# Mutating a minibinder against a DUF2442 protein

The target was a DUF2442 domain-containing protein from Phaeodactylibacter sp.

Target sequence: MGIPLFLKIASIESIEGYTVRLKFNNGEVRAVDFQQFFSRERKYERTLLEDFEKFSQMEVVNGTLTWLCLGITIKDDQGREGFYAFNIDPRKLYDFGAPGEEVG

Starting binder sequence: QSLKEEIDQEVENIFKNAFILKNGYVEKALGEQSFESKKIILPAAKQLKKKSEEDVKKMIKEILENQ

Computed backbone of the complex, before any changes:
Amino acid sequence: MGIPLFLKIASIESIEGYTVRLKFNNGEVRAVDFQQFFSRERKYERTLLEDFEKFSQMEVVNGTLTWLCLGITIKDDQGREGFYAFNIDPRKLYDFGAPGEEVG
Amino acid sequence: QSLKEEIDQEVENIFKNAFILKNGYVEKALGEQSFESKKIILPAAKQLKKKSEEDVKKMIKEILENQ
């Protein structure tokens, strides 16, 4: 039985409106109310609060909660373009979230 | 997931966020980050102004391996 070195999201368990239940790699499930977590002062967060279709497209990427439909293209020092999607640190989601139904 | 895979994944996450920060896009593309992550992200973004991407990834990896 190993304790993970870095807290990560393992899976999205449910999306019920703007409340999302996330399973973390420590086995816990946390419920996050994004109407409270997001700030309308931040452009992408406001966009997601105003467009549920985009909000519902969240994915887990490298253990982060990520929206591939939102992001920016940045050129590196060799002129190559890379797309950098809006993402949230799983530790912020874990600390903000409320205890959910535990799995395993 | 092996320790190496966990570290490599975290290096990539931190590097992406440092790269976003170095390019001035915090409000557009960087969601909330933990205090623990910021302690590495911020210095890494500074180093990206004068070191290669590969060198900065190595620096991040060394920091994480010594935690």

All structures and binding effects described here were computed, not measured.

## 1. Position 25

We began by changing the binder's tyrosine 25 to histidine, which was predicted to impair binding severely. From its loop, Tyr25 had rested against the target's Ile72 and Ile74, whereas the mutant could not be placed reliably. A smaller, more polar ring probably covered those greasy side chains poorly. The starting design remained our baseline.

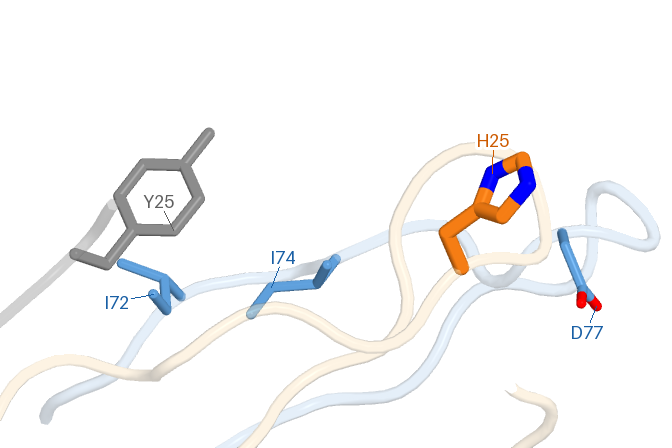
Tyrosine 25 to histidine, overlaid on the earlier pose near Ile72 and Ile74, with the old side chain gray, the new one orange and target residues blue. These views use one predicted model apiece and draw its polar contacts as dashes; the text follows the consensus of the predictions, so the two can differ.

## 2. Position 30

Changing leucine 30 to valine, in the second helix, was also predicted to impair binding greatly. Leu30 had hydrogen-bonded to the target's Arg42, and no convincing complex formed with valine. That bond came from the backbone, which valine also has, so its loss needs another explanation.

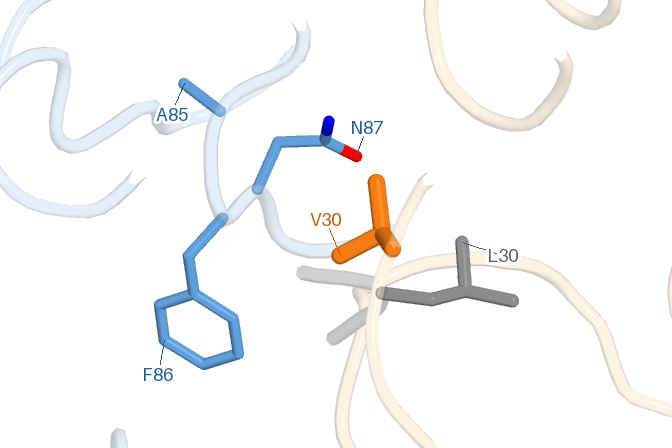
Leucine 30 to valine, beside target Ala85, Phe86 and Asn87.

## 3. Position 37

Next came serine 37 to asparagine, with a large predicted loss of binding. Ser37, in the third helix, had hydrogen-bonded to the target's Asp89 and Arg91. The mutant had no dependable pose, perhaps because an amide could not reproduce the geometry of the short hydroxyl.

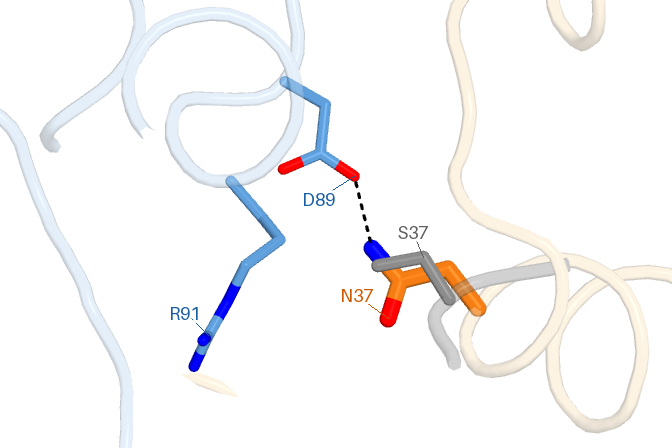
Serine 37 to asparagine, with target Asp89 and Arg91.

## 4. Position 30

Leucine 30 to isoleucine was predicted to impair binding sharply, so the starting design still stood. As with valine, the complex became uncertain, along with the backbone bond to target Arg42. Both replacements branch close to the backbone, which may have strained this part of the helix despite their leucine-like chemistry.

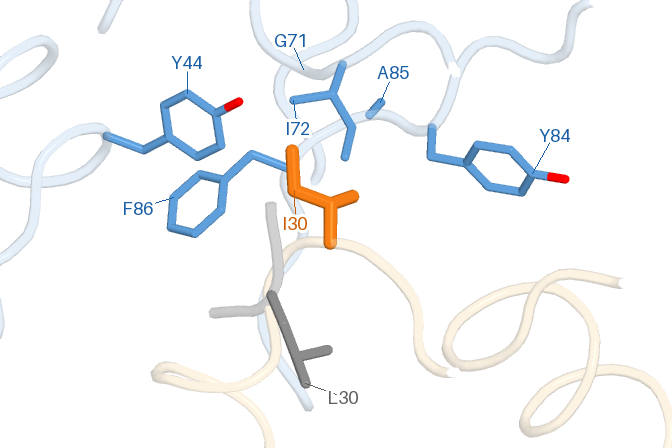
Leucine 30 to isoleucine, near target Tyr44, Ile72, Tyr84 and Phe86.

## 5. Positions 16, 28 and 31

This mutant combined lysine 16 to glutamine, lysine 28 to leucine and glycine 31 to glutamate. It was predicted to improve binding greatly and became the baseline.

Lys28, in the second helix, had only grazed the target's Tyr44 and Ile72. Leu28 nestled against both, and against Tyr84 and Phe86, a hydrophobic patch well suited to an uncharged side chain. In the adjoining loop, Glu31 leaned on target Arg42, replacing the backbone bond from Gly31 to target Asn87. Gln16, in the first helix, gave up lysine's contact with target Tyr84.

Elsewhere, the binder's Glu32 gained a salt bridge to Arg42, while its Asn17 and Leu30 lost their hydrogen bonds to the target. The leucine was an appealing explanation, but the mutations arrived together and none could take the credit alone.

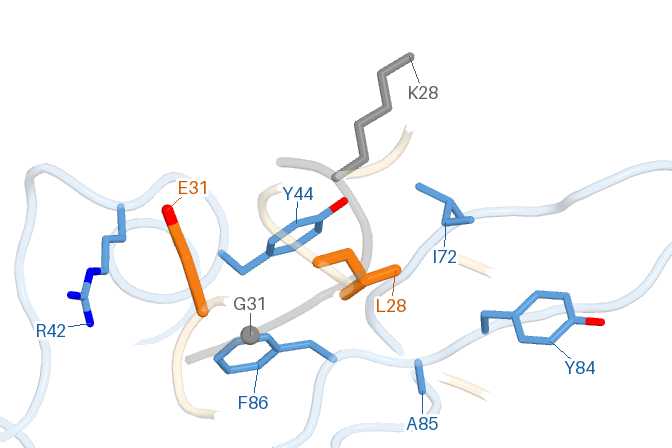
Lysine 28 to leucine and glycine 31 to glutamate, with the old binder overlaid on the new pose near target Arg42, Tyr44, Ile72, Tyr84 and Phe86.

## 6. Positions 25, 31 and 47

Together, tyrosine 25 to histidine, glutamate 31 to glycine and glutamine 47 to tyrosine were predicted to impair binding heavily. No reliable pose emerged. Tyr25 had covered target Ile72 and Ile74, Glu31 had touched Arg42, and Gln47, in the third helix, had no regular partner. Histidine 25 had already been costly alone, so this told us little about the other mutations.

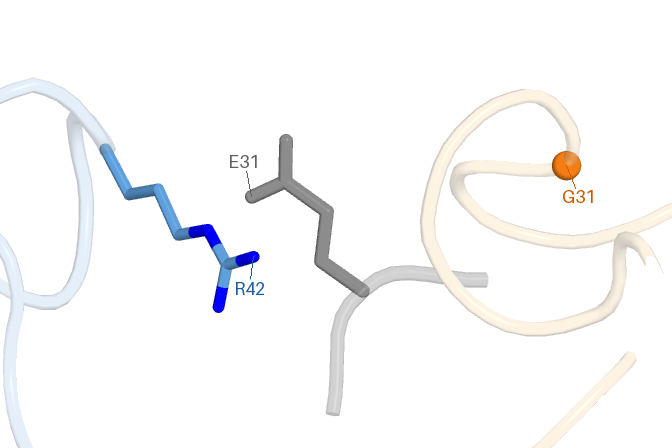
Glutamate 31 to glycine, overlaid on the earlier pose beside target Arg42.

## 7. Positions 6, 32 and 34

We then changed glutamate 6 to arginine, glutamate 32 to aspartate and serine 34 to aspartate. Predicted binding fell steeply, and the placement became unreliable. In the baseline, the backbone of Glu6 bonded to target Lys8, Glu32 formed salt bridges with Arg42 and Lys92, and Ser34 hydrogen-bonded to Asp89. A shorter acid at 32 might have fallen short of its partners, and an acid at 34 might have repelled Asp89, but these effects could not be separated.

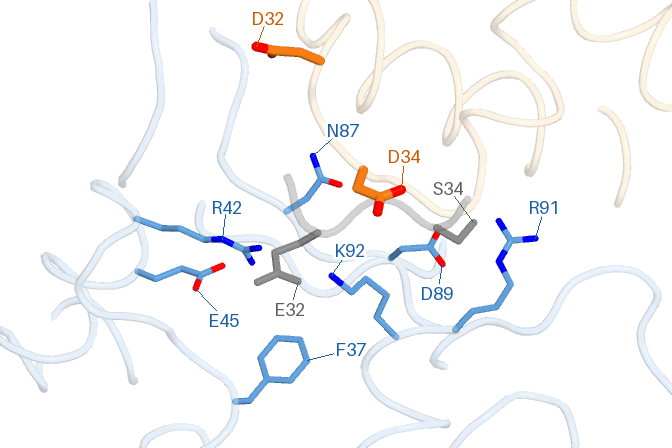
Glutamate 32 to aspartate and serine 34 to aspartate, overlaid on the earlier pose near target Arg42, Asp89 and Lys92.

## 8. Position 37

Serine 37 to arginine was predicted to improve binding, and we carried it forward. Serine's hydrogen bonds to target Asp89 and Arg91 gave way to a salt bridge and close packing with Asp89. A long, positive side chain plausibly suited this acid better than either serine or asparagine. The binder's Gln33 also gained a bond to the backbone of target Asn87, although its Glu10 lost a salt bridge to Arg91.

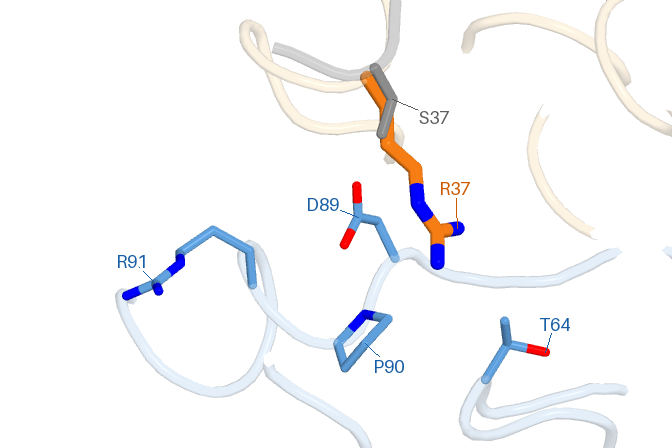
Serine 37 to arginine, with target Thr64, Asp89, Pro90 and Arg91.

## 9. Position 32

With glutamate 32 to glycine, the prediction was a large loss of binding. This loop residue had lain against the target's Phe37, Glu45 and Ile88 while pairing with Arg42 and Lys92. Glycine kept only the backbone bond to Asp89, and the binder shifted on the target. Evidently the backbone alone was not enough, and glycine's flexibility may have added to the cost.

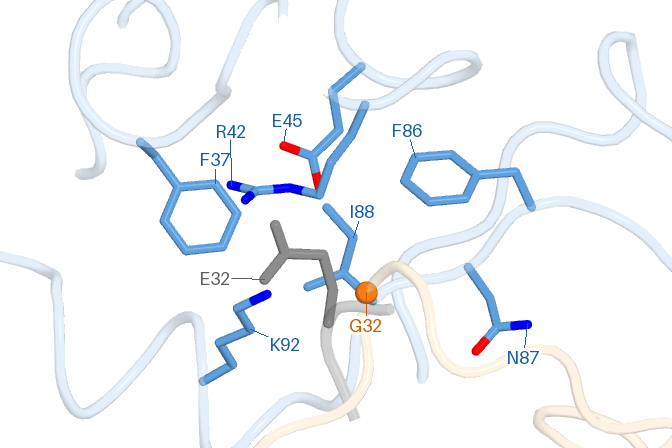
Glutamate 32 to glycine, among target Phe37, Arg42, Glu45, Ile88 and Lys92.

## 10. Position 37

Arginine 37 to tyrosine was predicted to impair binding drastically, leaving no trustworthy pose. Tyrosine offered bulk and a hydroxyl, but probably could not replace the charge that had paired with target Asp89.

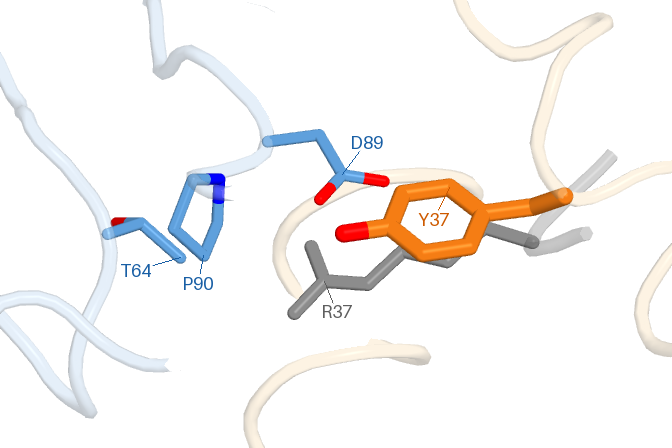
Arginine 37 to tyrosine, overlaid on the earlier pose near target Thr64, Asp89 and Pro90.

## 11. Position 52

Serine 52 to arginine brought another severe predicted impairment. Ser52 sat in a loop with no consistent target contact, yet the mutant could not be docked with confidence. The contacts did not explain this result.

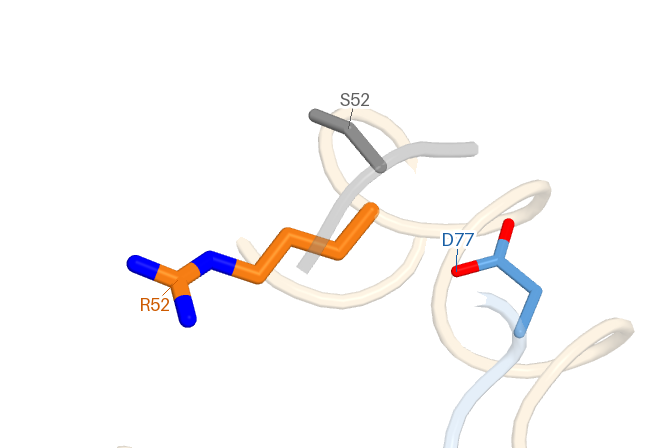
Serine 52 to arginine, near target Asp77.

## 12. Position 32

Glutamate 32 to lysine was predicted to improve binding, giving us a new baseline. Glutamate had paired with target Arg42 and Lys92, but had also sat uncomfortably close to the negative Glu45. Lysine traded those pairings for a salt bridge with Glu45 and a hydrogen bond to the backbone of target Phe37. It kept the packing against Phe37 and Ile88 and the backbone bond to Asp89, while the binder's Glu27 settled against Arg42.

Read alongside the glycine mutant, this suggested that the site needed a long side chain, and that a positive tip fitted better than a negative one.

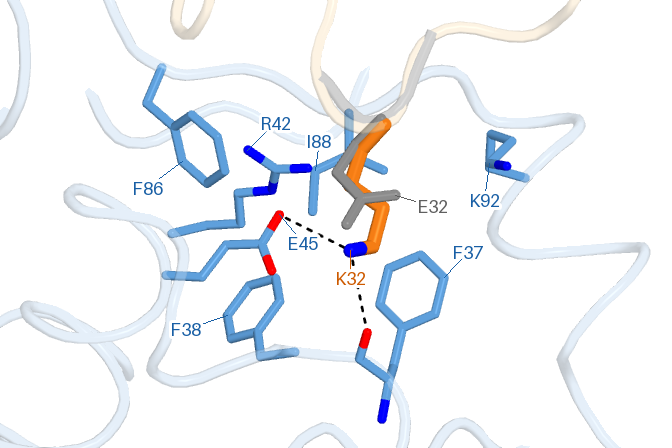
Glutamate 32 to lysine, among target Phe37, Arg42, Glu45, Ile88 and Lys92.

## 13. Position 3

Leucine 3 to glutamate left predicted binding essentially unchanged, so we kept leucine. Both side chains touched target Leu5 from the beginning of the first helix. Glutamate's carbon stem may have been enough for that contact.

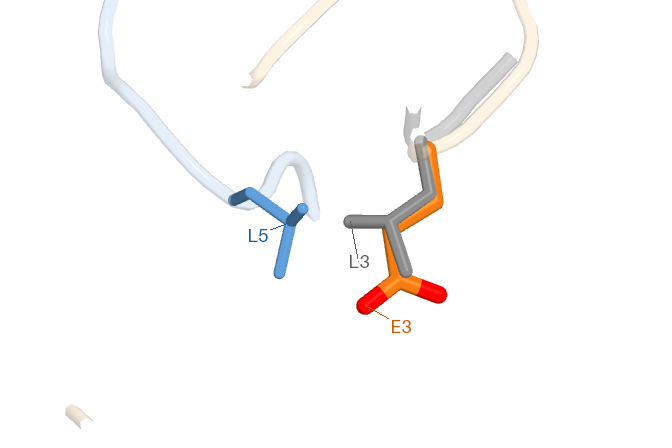
Leucine 3 to glutamate, beside target Leu5.

## 14. Positions 37, 53 and 64

Arginine 37 to phenylalanine, glutamate 53 to isoleucine and leucine 64 to arginine were jointly predicted to impair binding greatly. No credible complex emerged. In the baseline, Arg37 paired with target Asp89 and also hydrogen-bonded to Thr64. In the fourth helix, Leu64 rested on target Phe6, and Glu53 lay near the like-charged Asp76 and Asp77. Any relief of that repulsion was perhaps outweighed by losing the salt bridge or placing a charge against Phe6.

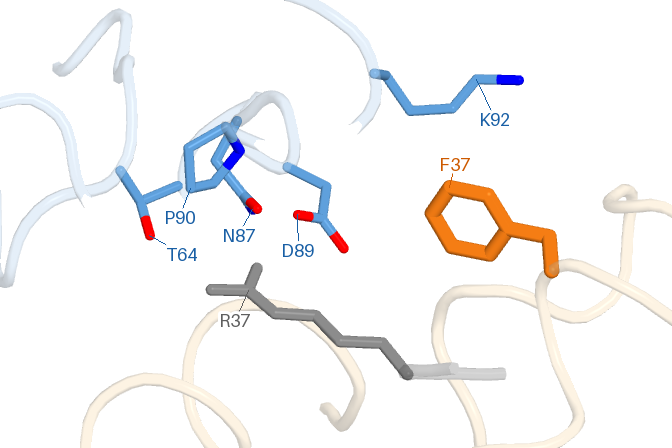
Arginine 37 to phenylalanine, overlaid on the earlier pose near target Thr64 and Asp89.

## 15. Positions 34, 37 and 53

For serine 34 to phenylalanine, arginine 37 to serine and glutamate 53 to tryptophan, predicted binding was far weaker and the pose uncertain. Ser34 and Arg37 had both engaged target Asp89, and this mutant removed the hydroxyl of one and the charge of the other. That was a plausible cause, though the effect of a bulky ring near target Asp76 and Asp77 remained unknown.

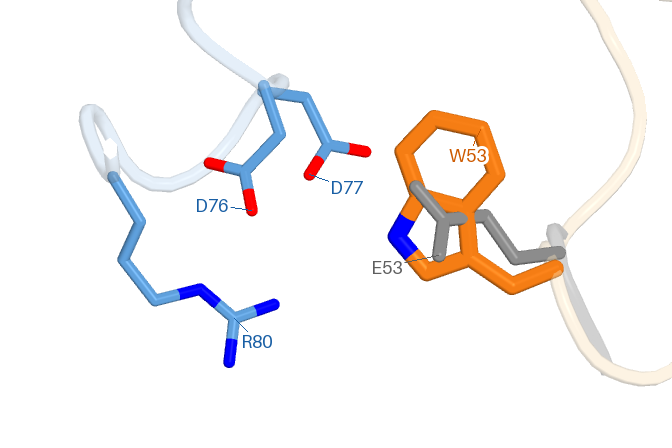
Glutamate 53 to tryptophan, overlaid on the earlier pose near target Asp76, Asp77 and Arg80.

## 16. Position 28

Leucine 28 to isoleucine made little difference to predicted binding, and leucine stayed. Either residue fitted against the target's Tyr44, Ile72 and Phe86. Unlike position 30, this site apparently accepted both hydrophobic shapes.

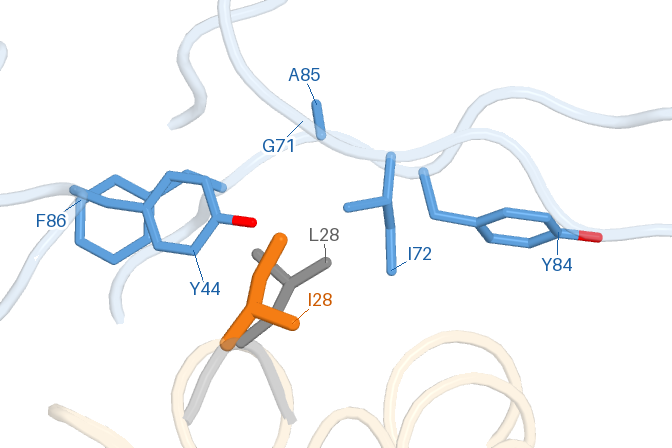
Leucine 28 to isoleucine, against target Tyr44, Ile72 and Phe86.

## 17. Position 17

Asparagine 17 to aspartate, in the first helix, was predicted to impair binding substantially. Both residues merely brushed target Asn87, but the binder's Gln33 lost its bond to the backbone of that residue. The new charge may have disturbed the neighboring loop, although the contacts explained so large an effect only in part.

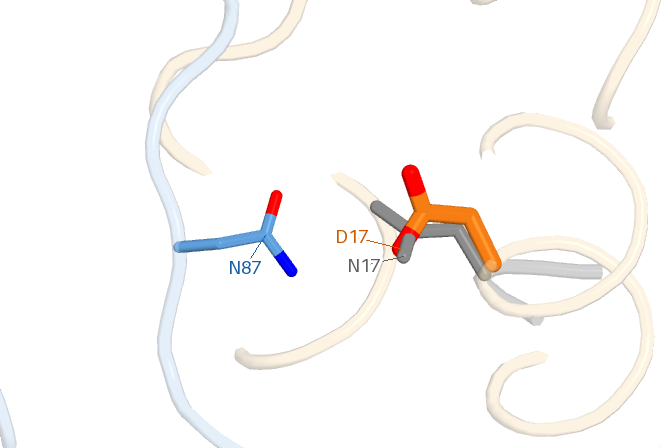
Asparagine 17 to aspartate, beside target Asn87.

## 18. Position 37

Arginine 37 to glutamine was predicted to impair binding profoundly. Arginine had reached target Thr64 and Asp89, whereas the mutant found no reliable placement. Glutamine is polar and fairly long but neutral, which again pointed to the value of the charge.

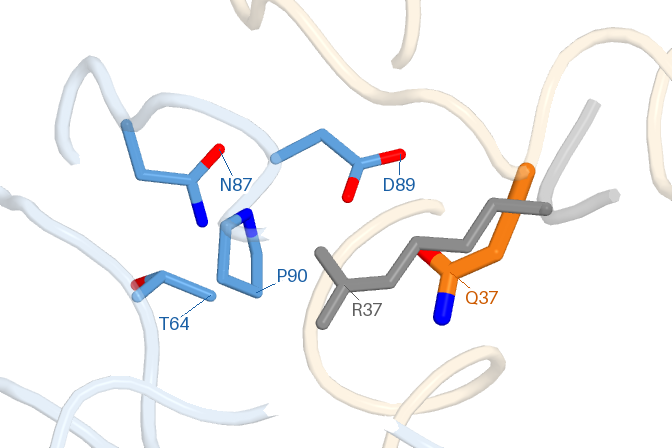
Arginine 37 to glutamine, with target Thr64, Asn87 and Asp89.

## 19. Positions 7, 19 and 37

Isoleucine 7 to tyrosine, phenylalanine 19 to arginine and arginine 37 to glutamate together caused a large predicted impairment, with no dependable pose. Along the first helix, Ile7 had touched target Leu5, and Phe19 had lain across Ile74, Asp76 and Tyr84. Disturbing that packing could have hurt, as could presenting an acid to target Asp89, but no single cause was isolated.

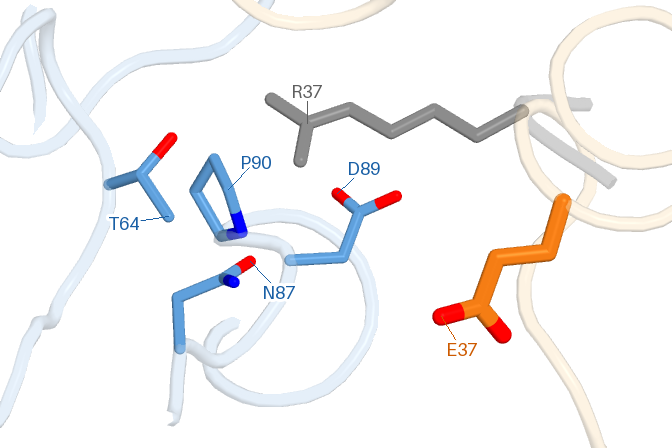
Arginine 37 to glutamate, overlaid on the earlier pose near target Thr64 and Asp89.

## What this target wants from a binder

The best design was mutant 12, carrying Gln16, Leu28, Glu31, Lys32 and Arg37. Its interface was modelled with confidence, and it was predicted to bind far better than the starting design.

Final binder sequence: QSLKEEIDQEVENIFQNAFILKNGYVELALEKQSFERKKIILPAAKQLKKKSEEDVKKMIKEILENQ

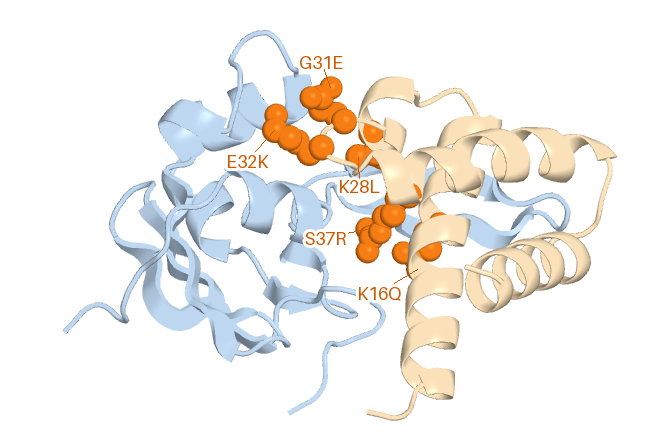
The final complex, with the target pale blue, the binder pale orange and side chains that differ from the start as orange spheres.

The predictions favored long, positive side chains facing the target's acids: binder Arg37 at Asp89, and binder Lys32 at Glu45, with its stem against Phe37 and Ile88. Nearby, binder Ser34 also bonded to Asp89 and Glu31 paired with Arg42, though neither was tested alone.

They also favored hydrophobic cover for the target's Tyr44, Ile72, Ile74 and Phe86, supplied by binder Tyr25 and either leucine or isoleucine at 28. Binder Phe19 extended this cover to Tyr84, while Ile7 and Leu64 met the target's Leu5 and Phe6. These three were changed only in combinations, and position 3 tolerated a polar replacement.

The predictions argued against histidine at binder position 25, valine or isoleucine at 30, glycine at 32, and trading Arg37 for a neutral residue. They also disfavored aspartate at 17 and arginine at 52, so even positions with little or no target contact were not necessarily free to change.